# Designing a minibinder for a strand of acyl-CoA thioesterase

The surface covered by this binder is a beta strand of a bacterial acyl-CoA thioesterase, together with the side chains around it. A strand like this offers backbone hydrogen bonds along its edge and side chains for packing on either face.

Target sequence: MPRVFTHTFSVPEDAIDELGHVSNLKYLAWMQDIAIRHSSAQGWPVERYLEKGAVWVVRSHFITYLRPAFAGETITLQTWVAEFKQRSSSRRYRVRRDHDGRVLVEAETVWVYVERQNGRPCRIPDELRAAFEAVPTGSDASLRSPATVDDNVRPG

Starting binder, 66 residues: MKKRVFIELFEFKDGVFLEVEFDGRTILLYSEEITEDAFNRFLEKLKEYSPELAEAVKKFLKKYLK

A model of the two together, with the target as the first chain:
Amino acid sequence: MPRVFTHTFSVPEDAIDELGHVSNLKYLAWMQDIAIRHSSAQGWPVERYLEKGAVWVVRSHFITYLRPAFAGETITLQTWVAEFKQRSSSRRYRVRRDHDGRVLVEAETVWVYVERQNGRPCRIPDELRAAFEAVPTGSDASLRSPATVDDNVRPG
Amino acid sequence: MKKRVFIELFEFKDGVFLEVEFDGRTILLYSEEITEDAFNRFLEKLKEYSPELAEAVKKFLKKYLK
């Protein structure tokens, strides 16, 4: 079963840049936040990584900005793990505007699993892999938007 | 007909952001290291998006690595 995580919220005023729309860098903060939320929902909050002595670090991002978003609009972020390698994982994201269904942003992050004490890549534990059943790239997870587990969030 | 490409690269800590505007769209790439290998990964991703864009960025990156 695909493990697509979804988070919906209203675009806050503090996300807007001098050009009048959501800044490109704000999406990176939201991407990191939804990745943390997804991990926590799957039983891997930050505390569990720290207990294992490991952490995920970003190796790279690839982000395509397709359409602007504006304050007060409701947007839905989706994220899923597309691939697990031995010591790294690719995570994909899609941002949609709710009122017209248009895709605003598509992105991918490559995360490397590293030991905290030395920063060296290490093997992803089997129980961690099992928590995030990967959604293969050929599967079009973009066509479905499962309900989020955090539906009481109000715009901030 | 050729499309305009706007390319900007800026370093951040030990990593690098590459911002590209192409065909009315903005693409942002990041790598945690500034190496030829990282730039090759940028080019592979851009080639999947547009081979034309990847070639333009390749020429730009050659100047930067010099």

At the start, the binder's third strand pairs with the target, with binder T26, L28, Y30 and E32 making backbone hydrogen bonds to target Y65, I63, H61 and R59, respectively. The binder's first helix lies beside target F62.

Each round mutates the parent, meaning the best design so far, and is compared with it. All structures and outcomes here are computed, and none has been confirmed by experiment.

## Round 1: What do T26H, L28V and S31Q do together?

Prediction: The trio is expected to hurt badly. In the parent, binder T26 and L28 pair with target Y65 and I63, while binder S31 only grazes target R59 and S60. The variant has no reliable placement on the target, and the blame cannot be divided among the three mutations.

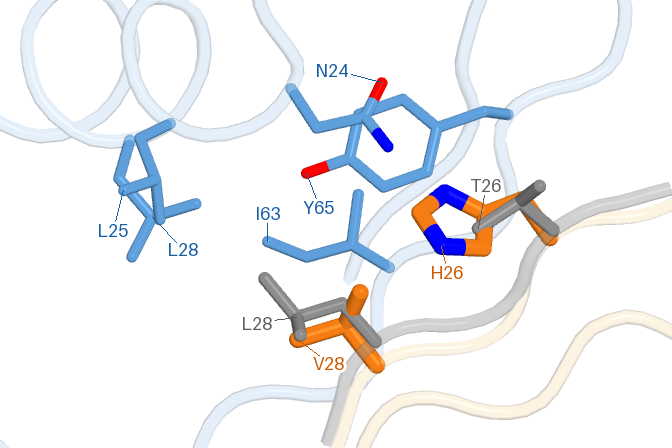
T26H and L28V laid onto the parent's pose near target I63 and Y65, with old side chains gray, new ones orange and target residues blue. These views use one predicted model apiece and draw its polar contacts as dashes; the text goes by what most predictions agree on, which may be fewer bonds.

## Round 2: How does the binder take F17L with L28F?

Prediction: This variant is expected to be a much weaker binder. Binder F17, on the second strand, normally rests against target L28, and the binder's own L28 against target I63 and Y65. Swapping the aromatic and aliphatic side chains leaves no trustworthy pose, so shape may matter here as well as hydrophobicity.

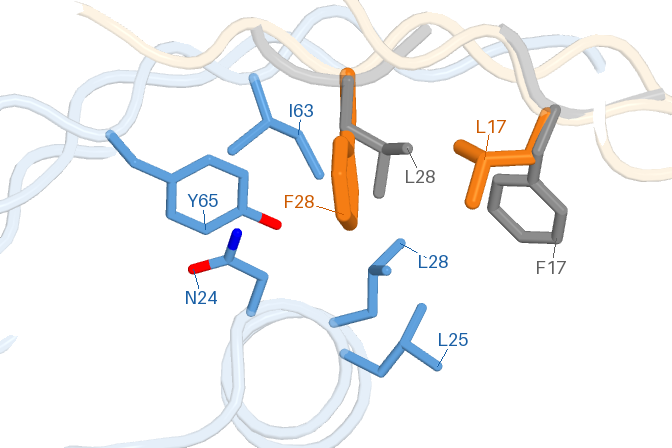
F17L and L28F near target L28, I63 and Y65.

## Round 3: What comes of E32S and L43V?

Prediction: The pair is predicted to improve binding, and both mutations carry forward. In the loop after the pairing strand, binder S32 keeps the glutamate's backbone bond and packing with target R59. Helix position 43 has no lasting target contact before or after. The contacts neither explain the gain nor separate the two mutations.

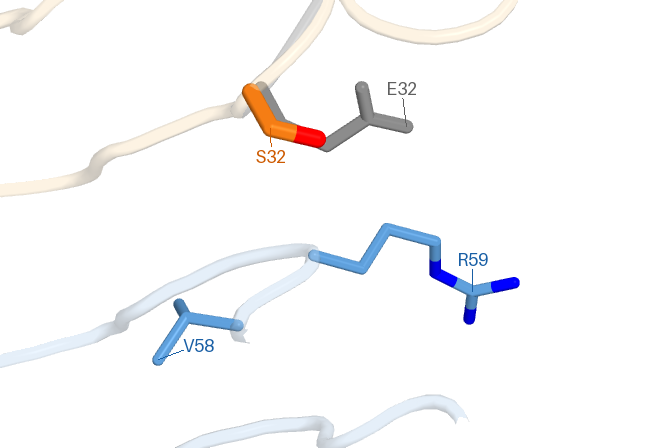
E32S beside target V58 and R59.

## Round 4: What happens with R41W in the first helix?

Prediction: R41W is expected to help, and it joins the parent. Binder R41 puts a positive charge near target R59, whereas tryptophan packs against target S60. Trading likely repulsion for a broad neutral surface plausibly explains the gain. Binder S32 also adds a hydrogen bond to the target R59 backbone, while binder L46 loosens its contact with target F62.

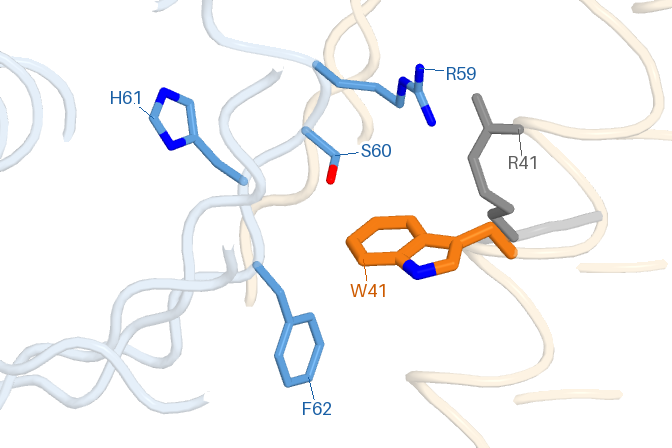
R41W with target R59, S60, H61 and F62.

## Round 5: What does L28V do alone?

Prediction: It is predicted to impair binding severely. Binder V28 retains the backbone bond to target I63 and still touches Y65, but stops packing on I63, and the pose shifts. Valine generally suits strands, but may be too short to reach both neighbors.

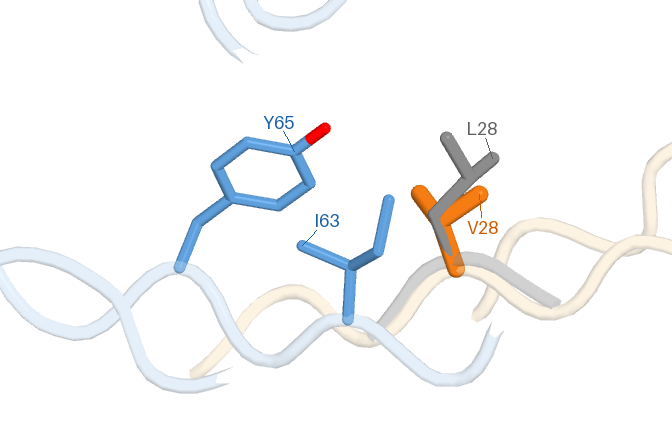
L28V near target I63 and Y65, with the old binder laid onto the new pose.

## Round 6: How do K3V, F42V and L46I fare?

Prediction: A far weaker binder is expected. Binder K3 and F42 have no consistent target contact, L46 only brushes target F62, and the variant cannot be placed reliably. Two new beta-branched residues in the helix might unsettle the fold, but no single mutation is isolated.

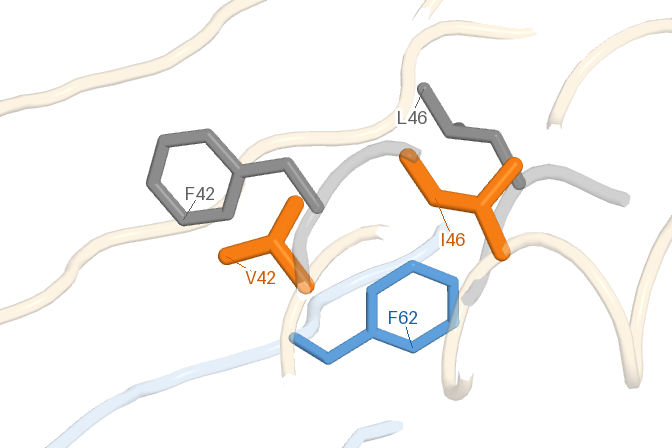
F42V and L46I near target F62.

## Round 7: Does the charge reversal E11K matter?

Prediction: Binding is expected to stay about the same, so the parent stands. On the binder's first strand, neither glutamate nor lysine at position 11 holds a target contact, which probably leaves the charge little to act on.

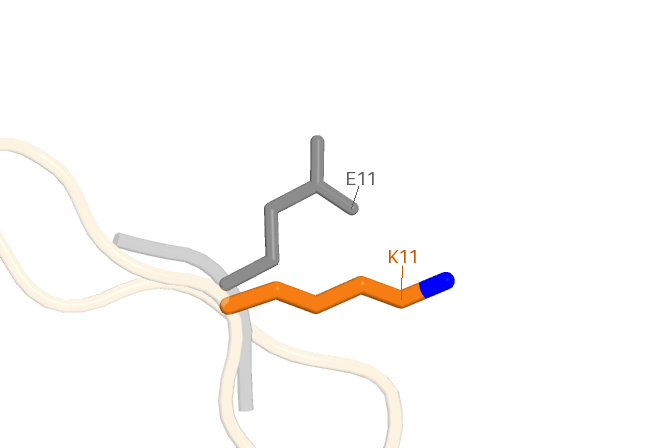
E11K, with no target residue close enough to draw.

## Round 8: What follows from S32E?

Prediction: Restoring glutamate is expected to hurt greatly. Binder E32 keeps the backbone pairing and forms a salt bridge with target R59, but loses serine's extra hydrogen bond to that residue's backbone. The small polar side chain seems to suit this spot better than a charge pair. This also suggests E32S contributed in round 3, though the parent has since changed.

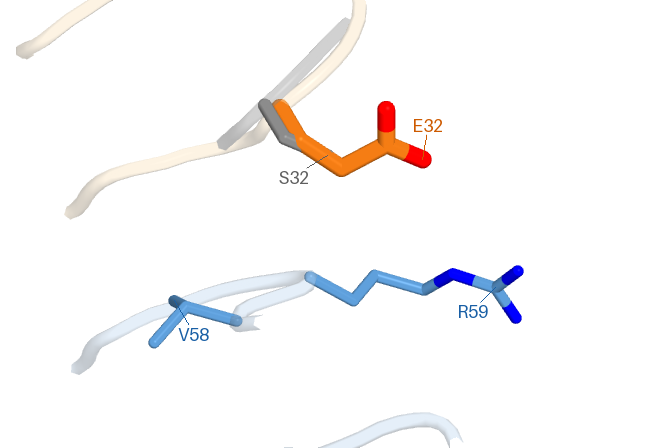
S32E beside target V58 and R59.

## Round 9: What does L28F do by itself?

Prediction: L28F is predicted to impair binding. Binder F28 preserves leucine's contacts with target I63 and Y65. Elsewhere, binder W41 gains target F62, while binder S32 loses its extra bond to the target R59 backbone. The larger ring may nudge the paired strand out of its preferred position.

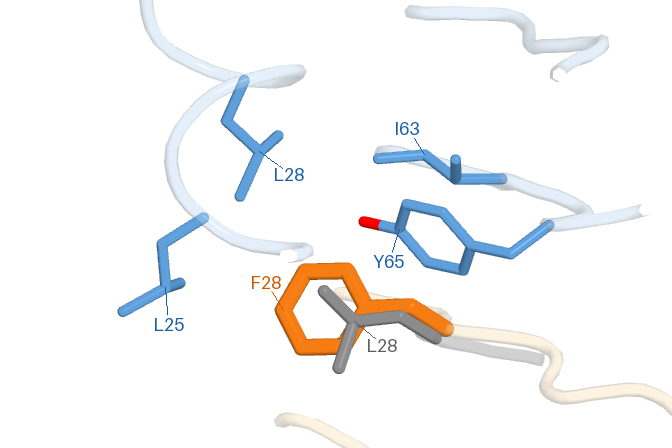
L28F among target L25, L28, I63 and Y65.

## Round 10: Does F10Y make a difference?

Prediction: No real change in binding is expected, and the parent keeps F10. The mutation adds a hydroxyl on the binder's first strand, where neither ring makes steady contact with the target.

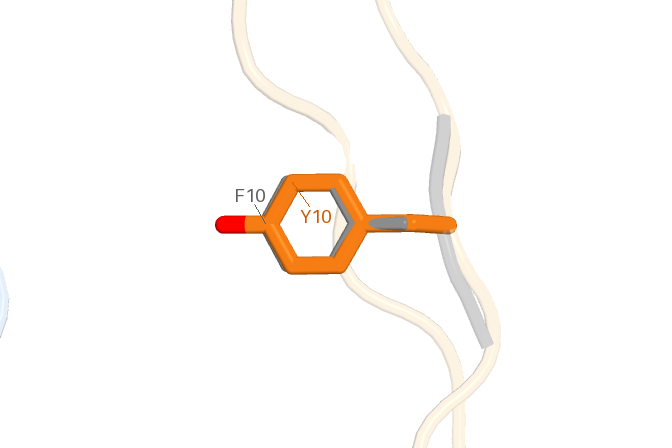
F10Y, with the old binder laid onto the new pose and no target residue near enough to draw.

## Round 11: What is the effect of T26A?

Prediction: The alanine variant is expected to be a weaker binder. Binder A26 still bonds to the backbone of target Y65 and packs against it, so the contacts offer no clear explanation. Threonine's larger surface and greater preference for strands may both count.

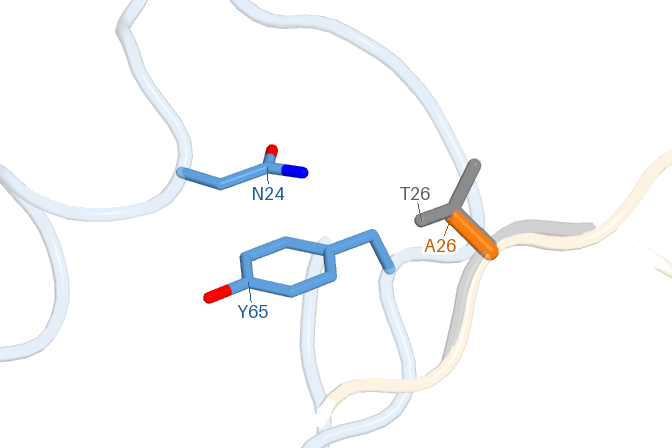
T26A near target N24 and Y65.

## Round 12: What about Y30K with S31V?

Prediction: Together they are predicted to impair binding sharply. Binder Y30 normally lies across target V58, S60 and H61, with binder S31 at the fringe of the contact. The variant yields no dependable pose. Losing the ring is a plausible cause, but the valine could also contribute.

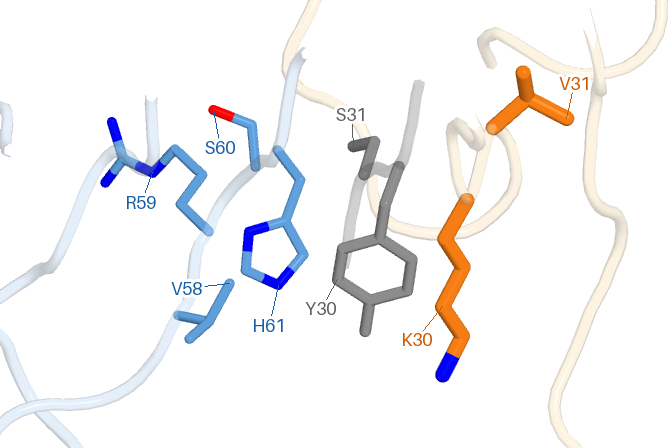
Y30K and S31V laid onto the parent's pose near target V58, R59, S60 and H61.

## Round 13: How does T26G play out?

Prediction: Glycine is expected to hurt a great deal. Binder G26 keeps the backbone bond to target Y65 but no longer packs on it. The series from threonine to alanine to glycine suggests that this position benefits from side-chain contact and a backbone that readily stays extended.

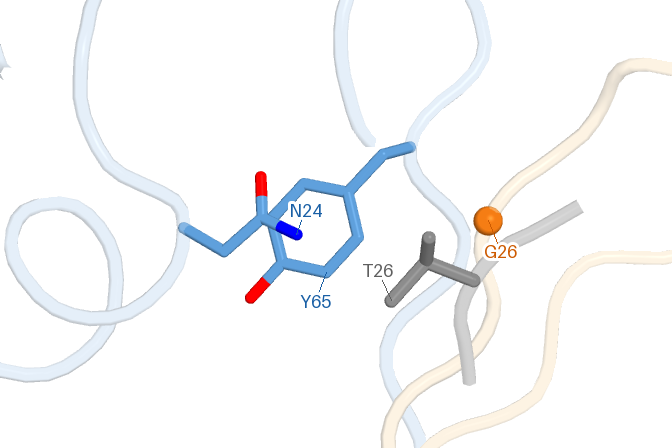
T26G near target N24 and Y65.

## Round 14: What does Y30R bring?

Prediction: Expect a much weaker binder. Binder R30 holds the backbone bond and packing with target H61, but gives up V58 and S60. New contacts from binder F17 to target L25 and binder L46 to target F62 do not make up for it. As with lysine, a flexible charged chain seems a poor substitute for tyrosine's flat ring.

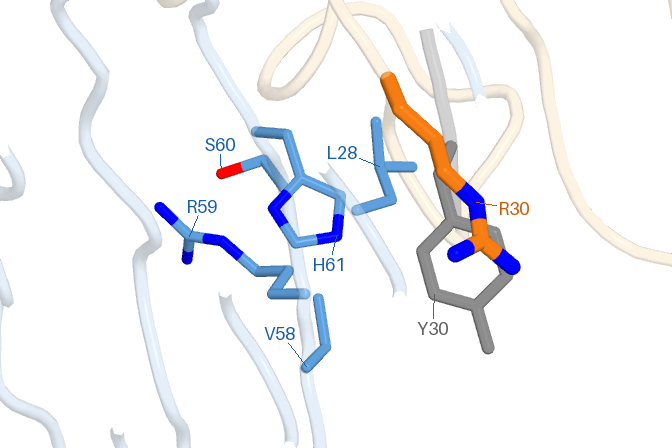
Y30R with target V58, R59, S60 and H61.

## Round 15: What happens when K45E flips a helix charge?

Prediction: The flip is expected to hurt. Binder K45 packs on target F62 and forms a salt bridge with target E108, despite lying near positively charged target R92. Glutamate keeps the packing but loses the bridge, which apparently outweighs both relief from R92 and a new hydrogen bond between binder E19 and target N24.

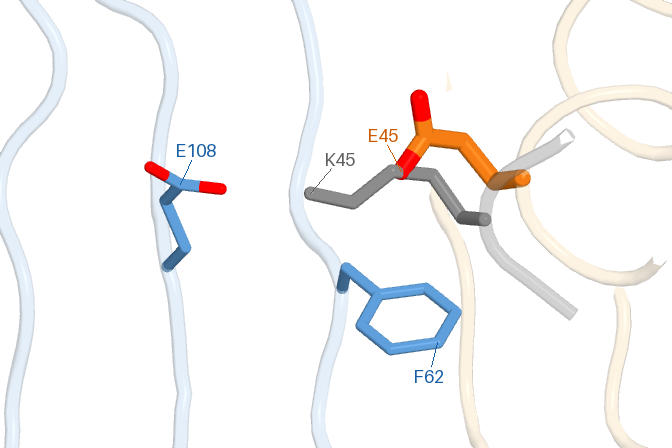
K45E beside target F62 and E108.

## Round 16: How does F17H affect the complex?

Prediction: F17H is predicted to impair binding substantially. The parent's phenylalanine packs on target L28, while the histidine variant has no credible pose. A smaller, more polar ring may serve this hydrophobic contact, or the binder's own fold, less well.

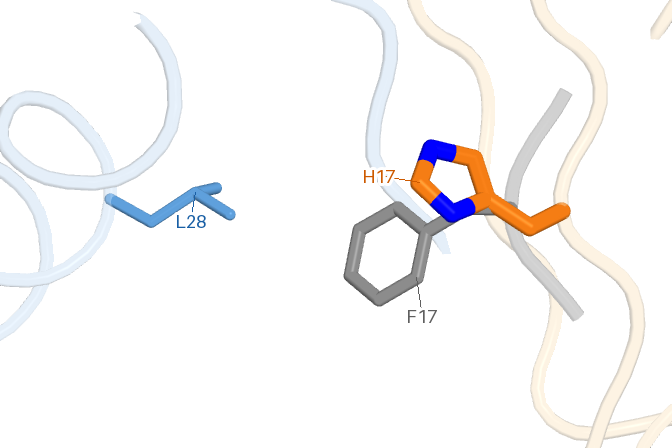
F17H beside target L28.

## Round 17: Where does L28E lead?

Prediction: It is expected to give a far weaker binder, and no reliable pose emerges. Binder L28 normally packs against target I63 and Y65. A carboxylate there would probably shed water without finding a compensating charge.

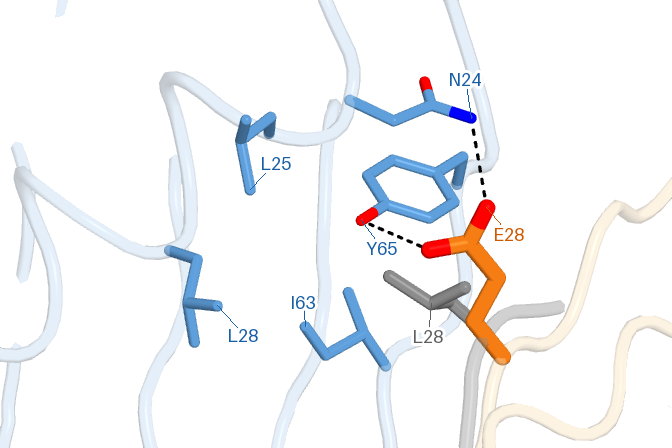
L28E near target N24, L25, L28, I63 and Y65.

## Round 18: What if R25L, L28E and K45M come together?

Prediction: The combination is expected to hurt severely, with no convincing placement. In the parent, binder R25 packs on target L66, binder L28 on target I63 and Y65, and binder K45 bridges to target E108. L28E alone gives a similar outcome, so this says little about the other two mutations.

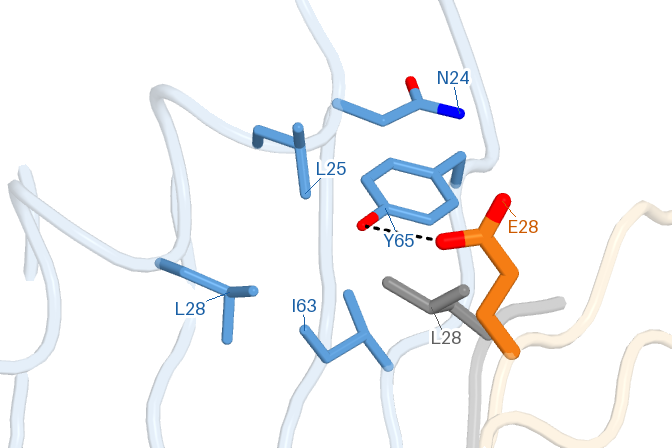
L28E with target N24, L25, L28, I63 and Y65.

## Round 19: What do L29A, L46A and L53V do as a set?

Prediction: The set is predicted to improve binding, and all three are kept. On the pairing strand, binder A29 still packs on target F62. In the first helix, binder A46 now packs on that ring, which leucine only brushed. Position 53, in the second helix, remains without steady target contact.

Binder W41 also gains target F62, and binder I27 gains target T64. Meanwhile, binder F17 leaves target L28, binder L28 stops packing on target I63, and binder R25 approaches the like charge of target R67. Smaller side chains may let the helix settle closer around F62, though no mutation can be credited individually.

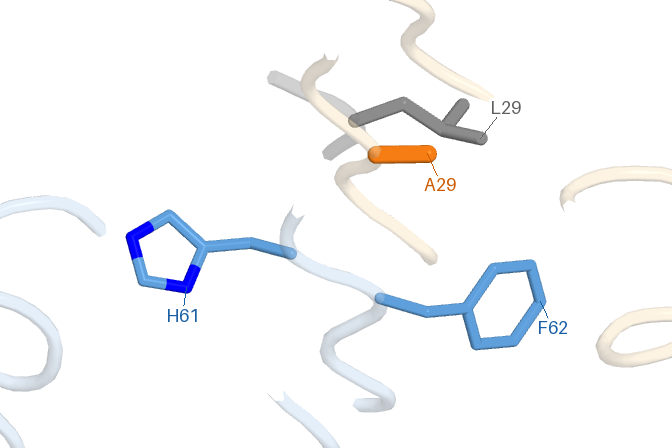
L29A beside target H61 and F62.

## What does this target want from a binder?

The best design comes from round 19 and carries L29A, E32S, R41W, L43V, L46A and L53V. It is expected to be a much stronger binder than the start, with a confidently modelled interface.

Final sequence: MKKRVFIELFEFKDGVFLEVEFDGRTILAYSSEITEDAFNWFVEKAKEYSPEVAEAVKKFLKKYLK

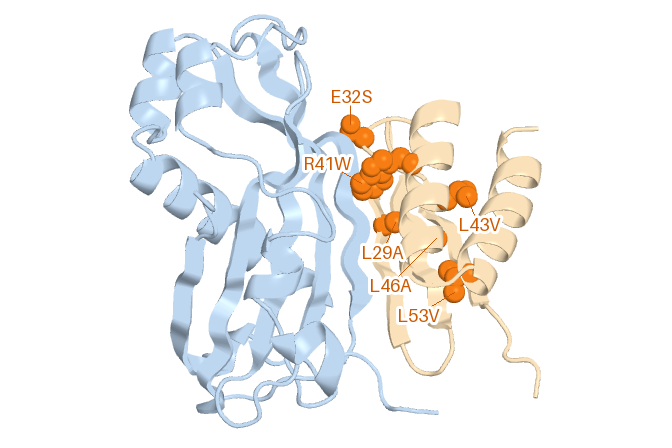
The final complex, with the target pale blue, the binder pale orange and side chains that differ from the start as orange spheres.

The predictions favor a binder strand paired along target R59 to Y65, with well-fitted side chains. On the binder, that means threonine at 26 against target Y65, leucine at 28 against target Y65 and N24, and tyrosine at 30 over target V58 and H61. At 32, they favor a small serine that hydrogen-bonds to the target R59 backbone.

Target F62 anchors the other face, surrounded by binder I27, A29, W41, K45 and A46. The predictions favor a large aromatic at 41, where tryptophan also covers target S60, H61, E108 and V110, and a positive residue at 45 to pair with target E108. The alanines at 29 and 46 are supported only as part of a set. Binder E48 bridges to target R92 and binder Y49 packs on target T64, though neither position is tested.

The modelled outcomes argue against shrinking binder position 26, putting valine, phenylalanine or glutamate at 28, or replacing the ring at 30 with a long positive chain. They also disfavor histidine at 17, arginine at 41, and glutamate at 32 or 45. Even a new salt bridge, as at position 32, can come with weaker predicted binding.